The target is a carrier domain-containing protein from Musicola, and the sequence used here may be a single domain of it.

Target sequence: MSLDLYYDDVVAAIGLVLETDDLSELSPHTHLERDLGFTSGVFIELLMYLEERVDDLSINPVTLDTEQIATIEALCRFIHTQRENNASCA

Starting binder sequence: SRLIRRVEAAKDYFIEALRKRLRAGVRITPDRFVRYIQIYFVMVRHLMRRAGGVTPRERRRIRAINAQTLRAAARLVRRAGRRDLLRALRALQ

Computed backbone of the complex, before any changes:
Amino acid sequence: MSLDLYYDDVVAAIGLVLETDDLSELSPHTHLERDLGFTSGVFIELLMYLEERVDDLSINPVTLDTEQIATIEALCRFIHTQRENNASCA
Amino acid sequence: SRLIRRVEAAKDYFIEALRKRLRAGVRITPDRFVRYIQIYFVMVRHLMRRAGGVTPRERRRIRAINAQTLRAAARLVRRAGRRDLLRALRALQ
Repeated sequence: MSLDLYYDDVVAAIGLVLETDDLSELSPHTHLERDLGFTSGVFIELLMYLEERVDDLSINPVTLDTEQIATIEALCRFIHTQRENNASCA
Repeated sequence: SRLIRRVEAAKDYFIEALRKRLRAGVRITPDRFVRYIQIYFVMVRHLMRRAGGVTPRERRRIRAINAQTLRAAARLVRRAGRRDLLRALRALQ
């Protein structure tokens, strides 16, 4: 469910961070740090792009645990949770 | 040290990401700006946790790097004419 909603946005944001159109090797199981070399600073930039692309997304720093959102699939689930929390508060 | 190099890299990357978004004309609200700074601090704490043990010298250096980060962020938003973001940054401290 979260993959259907967010996968394309996540992949697009990764492409912006990596400055590449070659995204064919990405999958839900792709590991951001291990497979793509994302450092903590690069991850911040990824989140900025995601907030721009995904309507009503507002990432809560208090709940952010980068160790638990290590893959594209996990990031999609995280985005979904963040959006649902935002919708409840709105 | 390896921890310090990683924190320095996180600072540099964060400041460059902010610069790119401001240059692109992306509307960054004061609330969003504060969240980005808070996310940066979360990343620094994450790096410290992964290191396992942080020496007093490293702790002092990280505080200095974080101060440099806030000053660099202030400079960026000032040059962009964003006094609302500058006020938000000052209120955070």

The target's site is mostly helical. It includes hydrophobic Ile44, Leu47 and Met48, loop residues Ser58, Ile59 and Leu64, and acidic Glu33, Glu45, Glu51 and Glu52. The binder meets it mainly through its first two helices. All structures and binding effects below are computed estimates that still need experimental confirmation. Every substitution is in the binder, and each candidate is compared with the parent sequence, the best design up to that point.

The first candidate is Gln38Gly, in helix 2, where the glutamine rests against target Pro61. The substitution seems to help predicted binding and enters the parent sequence. Gly38 only grazes Pro61, while binder Arg21 gains a salt bridge to target Glu45 and packing against Met48 and Glu52. Binder Ile39 loses target Pro61, and binder Met43 loses Leu64. Removing the side chain may let the helices settle differently.

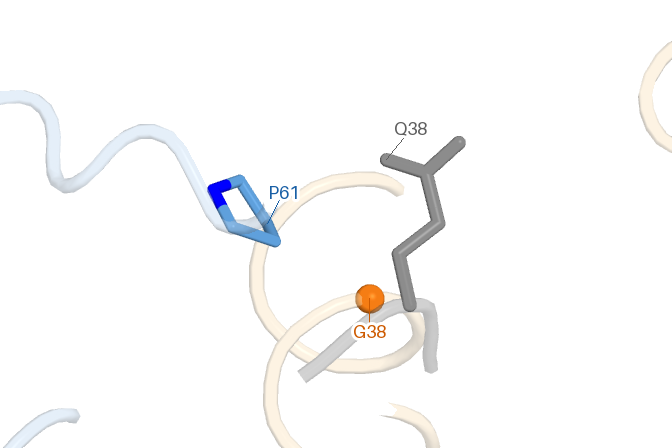
Gln38Gly beside target Pro61, with the old side chain in gray, the new one in orange and target residues in blue. These views use one predicted model apiece and draw its polar contacts as dashes; a bond that most other predictions lack is treated as absent in the text.

Arg6Glu+Ile37Val changes a residue in each helix, neither in steady contact with the target. This variant's predicted affinity probably sinks below that of the parent sequence, which is retained. The new residues make no steady contact either, so the contacts do not explain the loss.

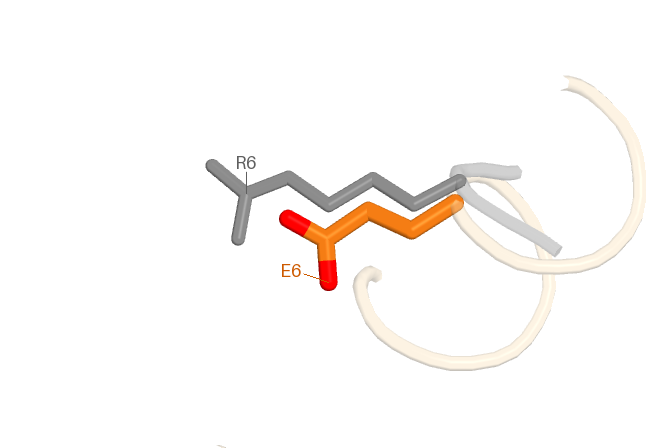
Arg6Glu, with no target residue close enough to be drawn.

In Ala17Leu+Arg35His, the helix 1 alanine lies against target Glu45 and Met48, and the helix 2 arginine pairs with Glu51 and touches Ser58 and Pro61. The mutant is expected to bind far less avidly than the parent sequence. Leu17 reaches target Ile44, and His35 hydrogen-bonds to Glu51 and the Ile59 backbone. However, the salt bridge at position 35 is gone, as are those from binder Lys20 and Arg21 to target Glu45. Leucine may be pushing helix 1 away, though either substitution could be responsible.

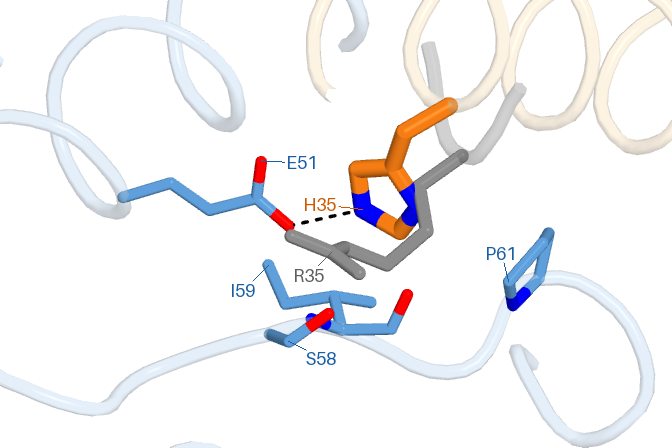
Arg35His with target Glu51, Ser58, Ile59 and Pro61.

Ala17Lys+Arg35Asn replaces the same alanine over target Glu45 and Met48 and the same arginine paired with Glu51. Under these substitutions, computed affinity moves sharply downward. The complex cannot be modelled reliably, and the two effects cannot be separated here.

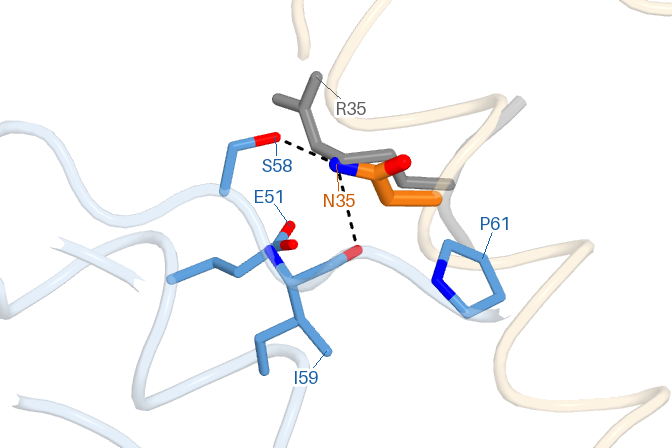
Arg35Asn with target Glu51, Ser58, Ile59 and Pro61.

Phe14Tyr+Ala17Phe alters neighbors on helix 1: Phe14 covers target Ile44 and Met48, next to the Ala17 contact. The pair seems to hurt predicted binding severely, and no dependable arrangement emerges. A hydroxyl on a hydrophobic patch and a ring in the space of a methyl group are both plausible causes.

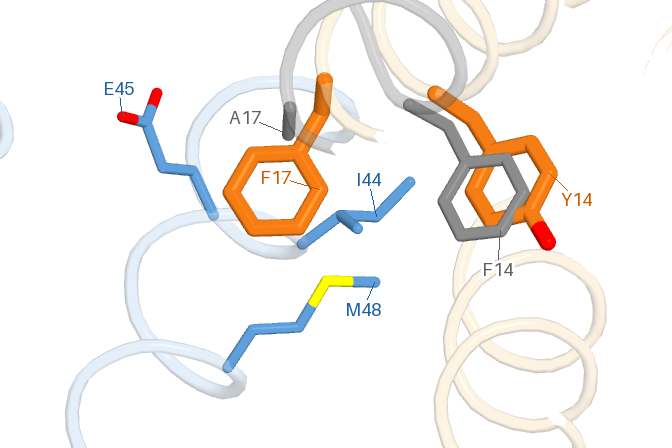
Phe14Tyr+Ala17Phe with target Ile44, Glu45 and Met48.

Ala17Lys alone changes just the small side chain facing target Glu45 and Met48. The variant's modelled affinity probably falls far below that of the parent sequence, with no trustworthy placement on the target. Although lysine could in principle pair with Glu45, the space seems too tight for it. This substitution could by itself account for the Ala17Lys+Arg35Asn result.

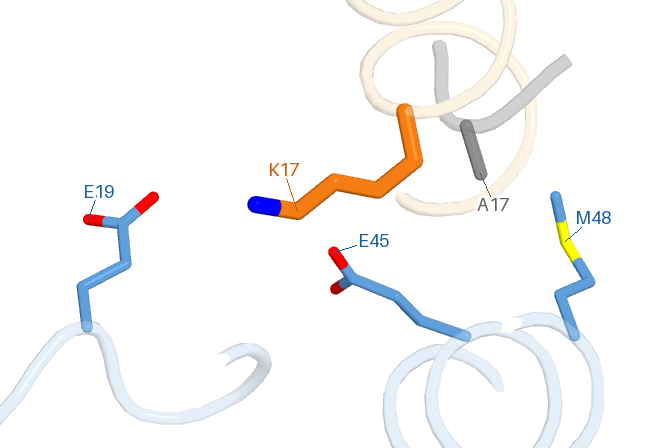
Ala17Lys with target Glu19, Glu45 and Met48.

His46Leu replaces a helix 2 histidine that touches and hydrogen-bonds to target Thr66. By prediction, the mutant should bind much less avidly than the parent sequence. Leu46 contacts target Leu64 instead, and binder Val26, Arg35 and Ile39 each lose some packing. The hydrogen bond, which leucine cannot make, may help hold the helix in position.

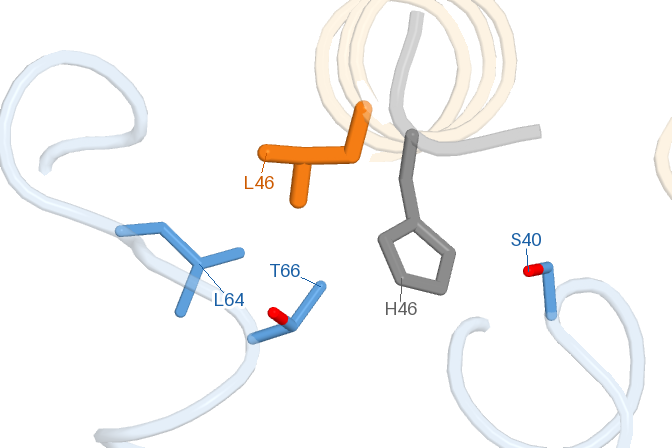
His46Leu with target Ser40, Leu64 and Thr66.

Ile39Met+Met43Leu changes the middle of helix 2. Ile39 touches target Ile44, Leu47, Ile59 and Leu64, while Met43 touches target Ser40, Phe43, Ile44 and Thr66. Predicted affinity drops steeply. Met39 keeps only Leu47 and Ile59, Leu43 keeps only Ser40 and Ile44, and binder Arg21 loses its bridge to target Glu45. Both replacements are hydrophobic, so poorer shape matching is the likely problem.

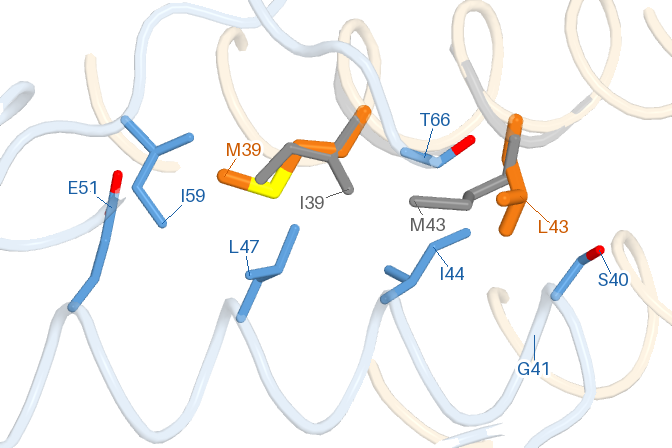
Ile39Met+Met43Leu with target Ser40, Gly41, Ile44, Leu47, Glu51, Ile59 and Thr66.

Arg50Tyr, farther along helix 2, replaces the arginine that forms a salt bridge with target Glu33. It appears to do heavy damage to computed binding. Tyr50 finds no lasting partner, which suggests that the charge pair anchors this end of the interface.

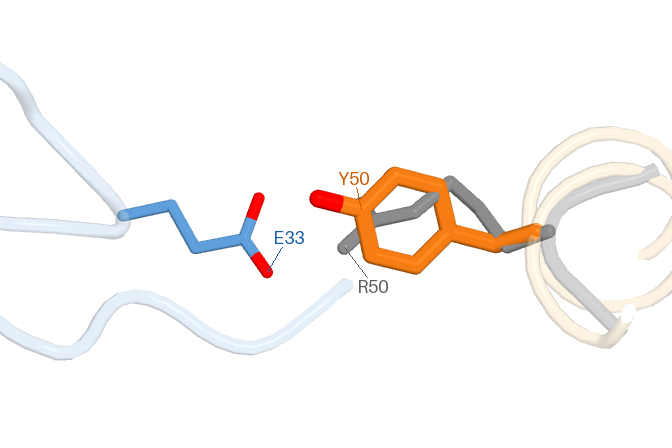
Arg50Tyr with target Glu33.

Arg35Trp swaps out the arginine that pairs with target Glu51 and lies along Ser58 and Pro61. The variant's affinity is predicted to sink far below that of the parent sequence, and its position on the target is uncertain. A bulky, rigid indole may not fit this partly polar edge.

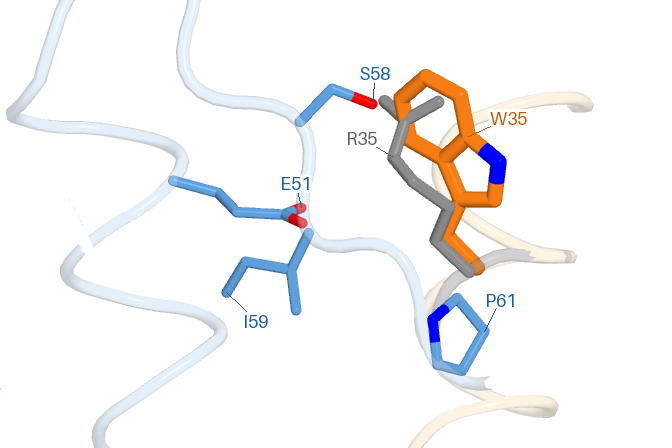
Arg35Trp with target Glu51, Ser58, Ile59 and Pro61.

Ala17His+Met43Tyr changes the alanine against target Glu45 and Met48 and the methionine against target Ser40, Phe43, Ile44 and Thr66. The mutant is expected to hold the target far more loosely than the parent sequence does. His17 reaches target Tyr49, and Tyr43 hydrogen-bonds to the Ser40 backbone but gives up Thr66. Binder Arg21 loses target Glu45 and Met48, and Val26 loses Glu52. This again suggests crowding at position 17, although the tyrosine may contribute.

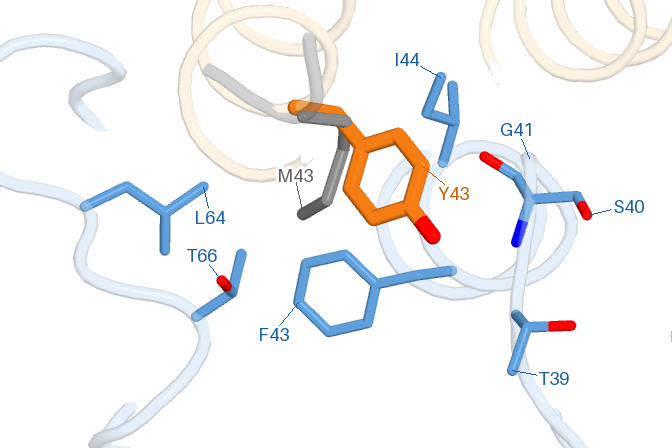
Met43Tyr with target Thr39, Ser40, Gly41, Phe43, Ile44, Leu64 and Thr66.

Arg35Asn+Ile39Trp replaces the arginine paired with target Glu51 and, a turn away, the isoleucine touching Ile44, Leu47, Ile59 and Leu64. Under this pair, predicted affinity moves upward, and both substitutions join the parent sequence. Trp39 keeps the isoleucine's partners, adds target Met48, Glu51 and Pro61, and hydrogen-bonds to the Ile59 backbone. Asn35 bonds to that backbone and to Ser58. Fuller packing and new hydrogen bonds apparently outweigh the salt bridges lost from binder positions 35 and 21 to target Glu51 and Glu45. Neither substitution can be credited alone.

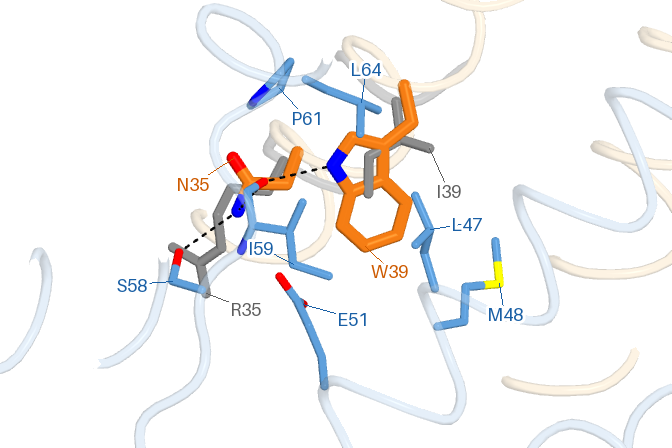
Arg35Asn+Ile39Trp with target Leu47, Met48, Glu51, Ser58, Ile59, Pro61 and Leu64.

Tyr36Phe+Arg50Ala alters the helix 2 tyrosine resting on target Met48 and the arginine paired with Glu33. The combination seems very harmful to predicted binding, and no reliable complex results. Given the Arg50Tyr result, losing the arginine is the likelier cause.

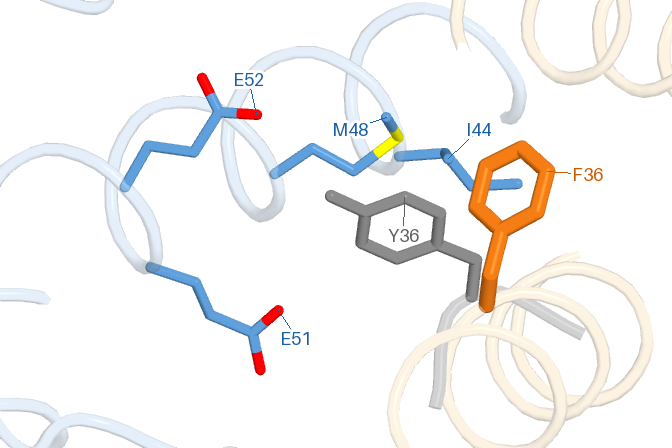
Tyr36Phe with target Ile44, Met48, Glu51 and Glu52.

In Phe14Val+Arg32Tyr, the phenylalanine covers target Ile44 and Met48, and the helix 2 arginine holds Glu51 by both a salt bridge and a backbone hydrogen bond. Computed affinity probably ends up far below that of the parent sequence. The binder's placement is unresolved, but valine offers less hydrophobic surface and tyrosine lacks the charge, so either could matter.

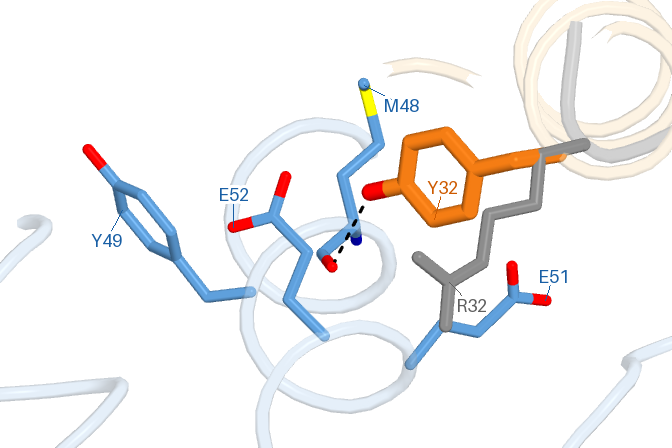
Arg32Tyr with target Met48, Tyr49, Glu51 and Glu52.

Tyr13Gln+Phe14Pro changes adjacent rings on helix 1. Tyr13 lies over target Gly41, Val42 and Glu45 and hydrogen-bonds to Glu45, while Phe14 meets Ile44 and Met48. This mutant should, by prediction, bind far less avidly than the parent sequence. No credible binding geometry is found. Besides the loss of both rings, proline probably disrupts the helix.

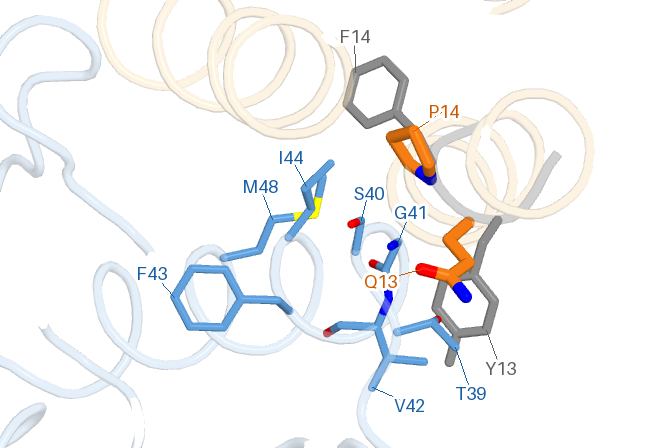
Tyr13Gln+Phe14Pro laid onto the parent sequence's pose, with target Thr39, Ser40, Gly41, Val42, Phe43, Ile44 and Met48.

Leu18Gln+Met43Lys replaces a helix 1 leucine that just brushes target Met48 and the methionine against target Ser40, Phe43, Ile44 and Thr66. Modelled affinity moves far downward, with no convincing complex. Burying lysine's charge on a largely nonpolar surface is probably costly, and glutamine may also weaken the binder's own packing.

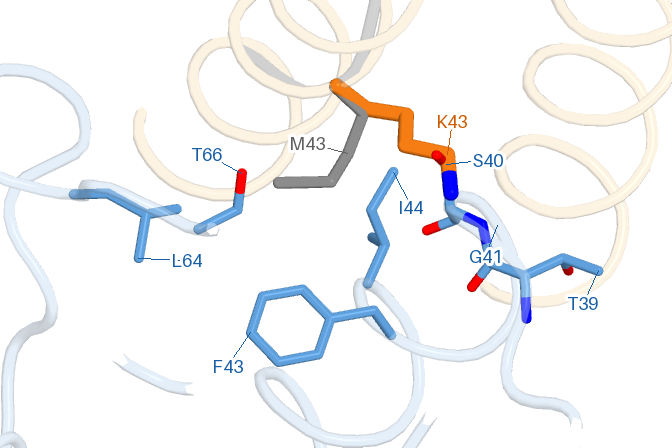
Met43Lys laid onto the parent sequence's pose, with target Thr39, Ser40, Gly41, Phe43, Ile44, Leu64 and Thr66.

Ala10Leu+Met43Phe changes a helix 1 alanine in marginal contact with target Gly41, along with that same methionine. The pair seems to help predicted binding and is carried into the parent sequence. Leu10 now rests on target Ser40, binder Phe43 keeps all of the methionine's partners, and binder His46 gains packing against target Thr66. The larger nonpolar side chains may fill this end of the site more snugly, though their separate shares are unknown.

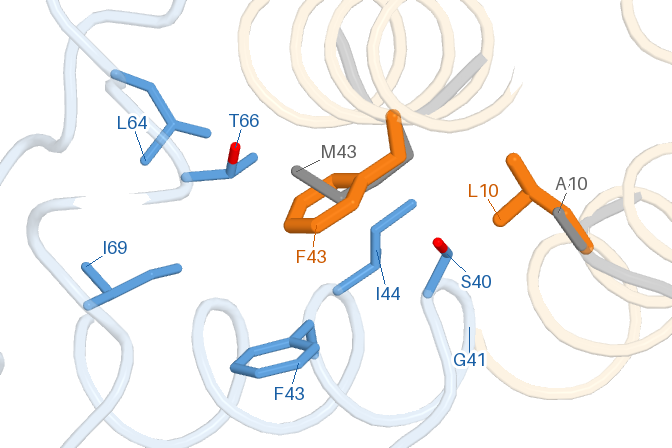
Ala10Leu+Met43Phe with target Ser40, Gly41, Phe43, Ile44, Leu64, Thr66 and Ile69.

Leu10Met+Tyr36Phe replaces the leucine on target Ser40 and the tyrosine on Met48. The variant's predicted affinity probably stays about level with the parent sequence, which is kept. Met10 adds target Ile44 and Phe36 still meets Met48, while binder Arg32 and Asn35 lose their backbone hydrogen bonds to the target. The Tyr36 hydroxyl looks dispensable here, which further implicates Arg50Ala in the earlier pair.

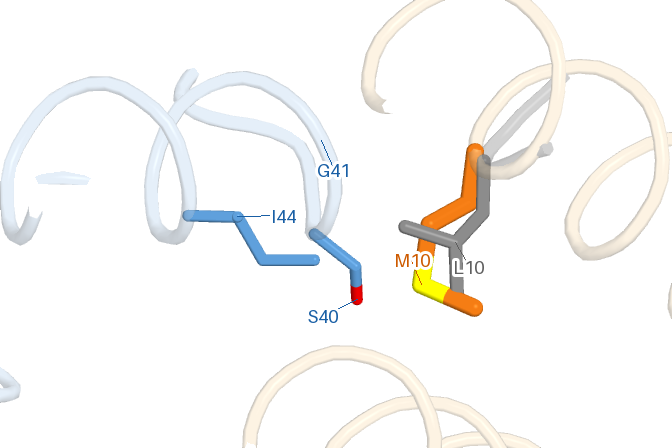
Leu10Met with target Ser40, Gly41 and Ile44.

Tyr13Leu replaces the ring that spans target Gly41, Val42 and Glu45 and hydrogen-bonds to Glu45. The mutant is expected to bind about as well as the parent sequence, which stays unchanged. Leu13 touches only Gly41, so the tyrosine's other contacts apparently contribute little.

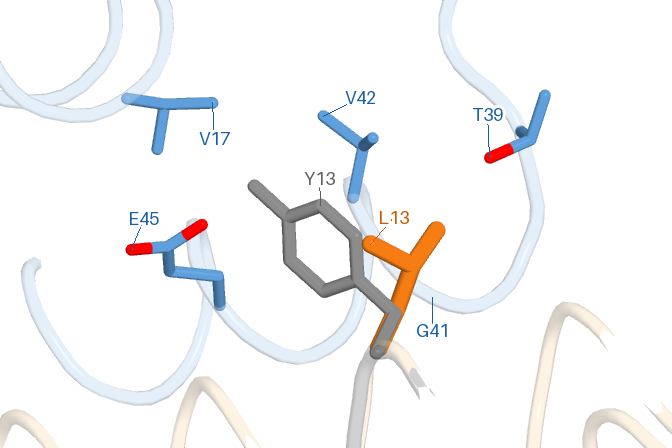
Tyr13Leu with target Val17, Thr39, Gly41, Val42 and Glu45.

The best design overall is Ala10Leu+Arg35Asn+Gln38Gly+Ile39Trp+Met43Phe. It is predicted to bind far better than the starting binder, and its interface is modelled with confidence.

Final binder sequence: SRLIRRVEALKDYFIEALRKRLRAGVRITPDRFVNYIGWYFVFVRHLMRRAGGVTPRERRRIRAINAQTLRAAARLVRRAGRRDLLRALRALQ

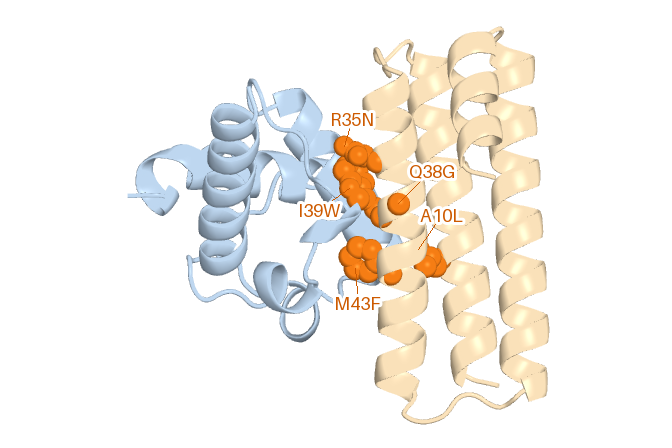
The whole final complex, with the target in pale blue, the binder in pale orange and side chains that differ from the start as orange spheres.

The predictions favor a binder with an aromatic center. Trp39 spans target Ile44, Leu47, Met48 and the Ile59 loop, with small, polar Asn35 bonding to that loop and Gly38 close by. Binder Phe43, introduced with Leu10, covers the surface around target Ser40 and Ile44. Binder Phe14 over target Ile44 and Met48 seems worth keeping, although it is never changed alone. Around this center, the models favor Arg50 against target Glu33 and His46 against Thr66, and the best design retains Lys20, Arg21 and Arg32 opposite the target's other glutamates. Binder positions 10, 13 and 36 accept the hydrophobic alternatives tried in the later candidates.

The predictions argue against enlarging binder Ala17, since every candidate that does so fares far worse. They also disfavor tryptophan at position 35, losing the hydrogen bond at 46 or the positive charge at 50 and, with less certainty, proline at 14 or a charged residue at 43.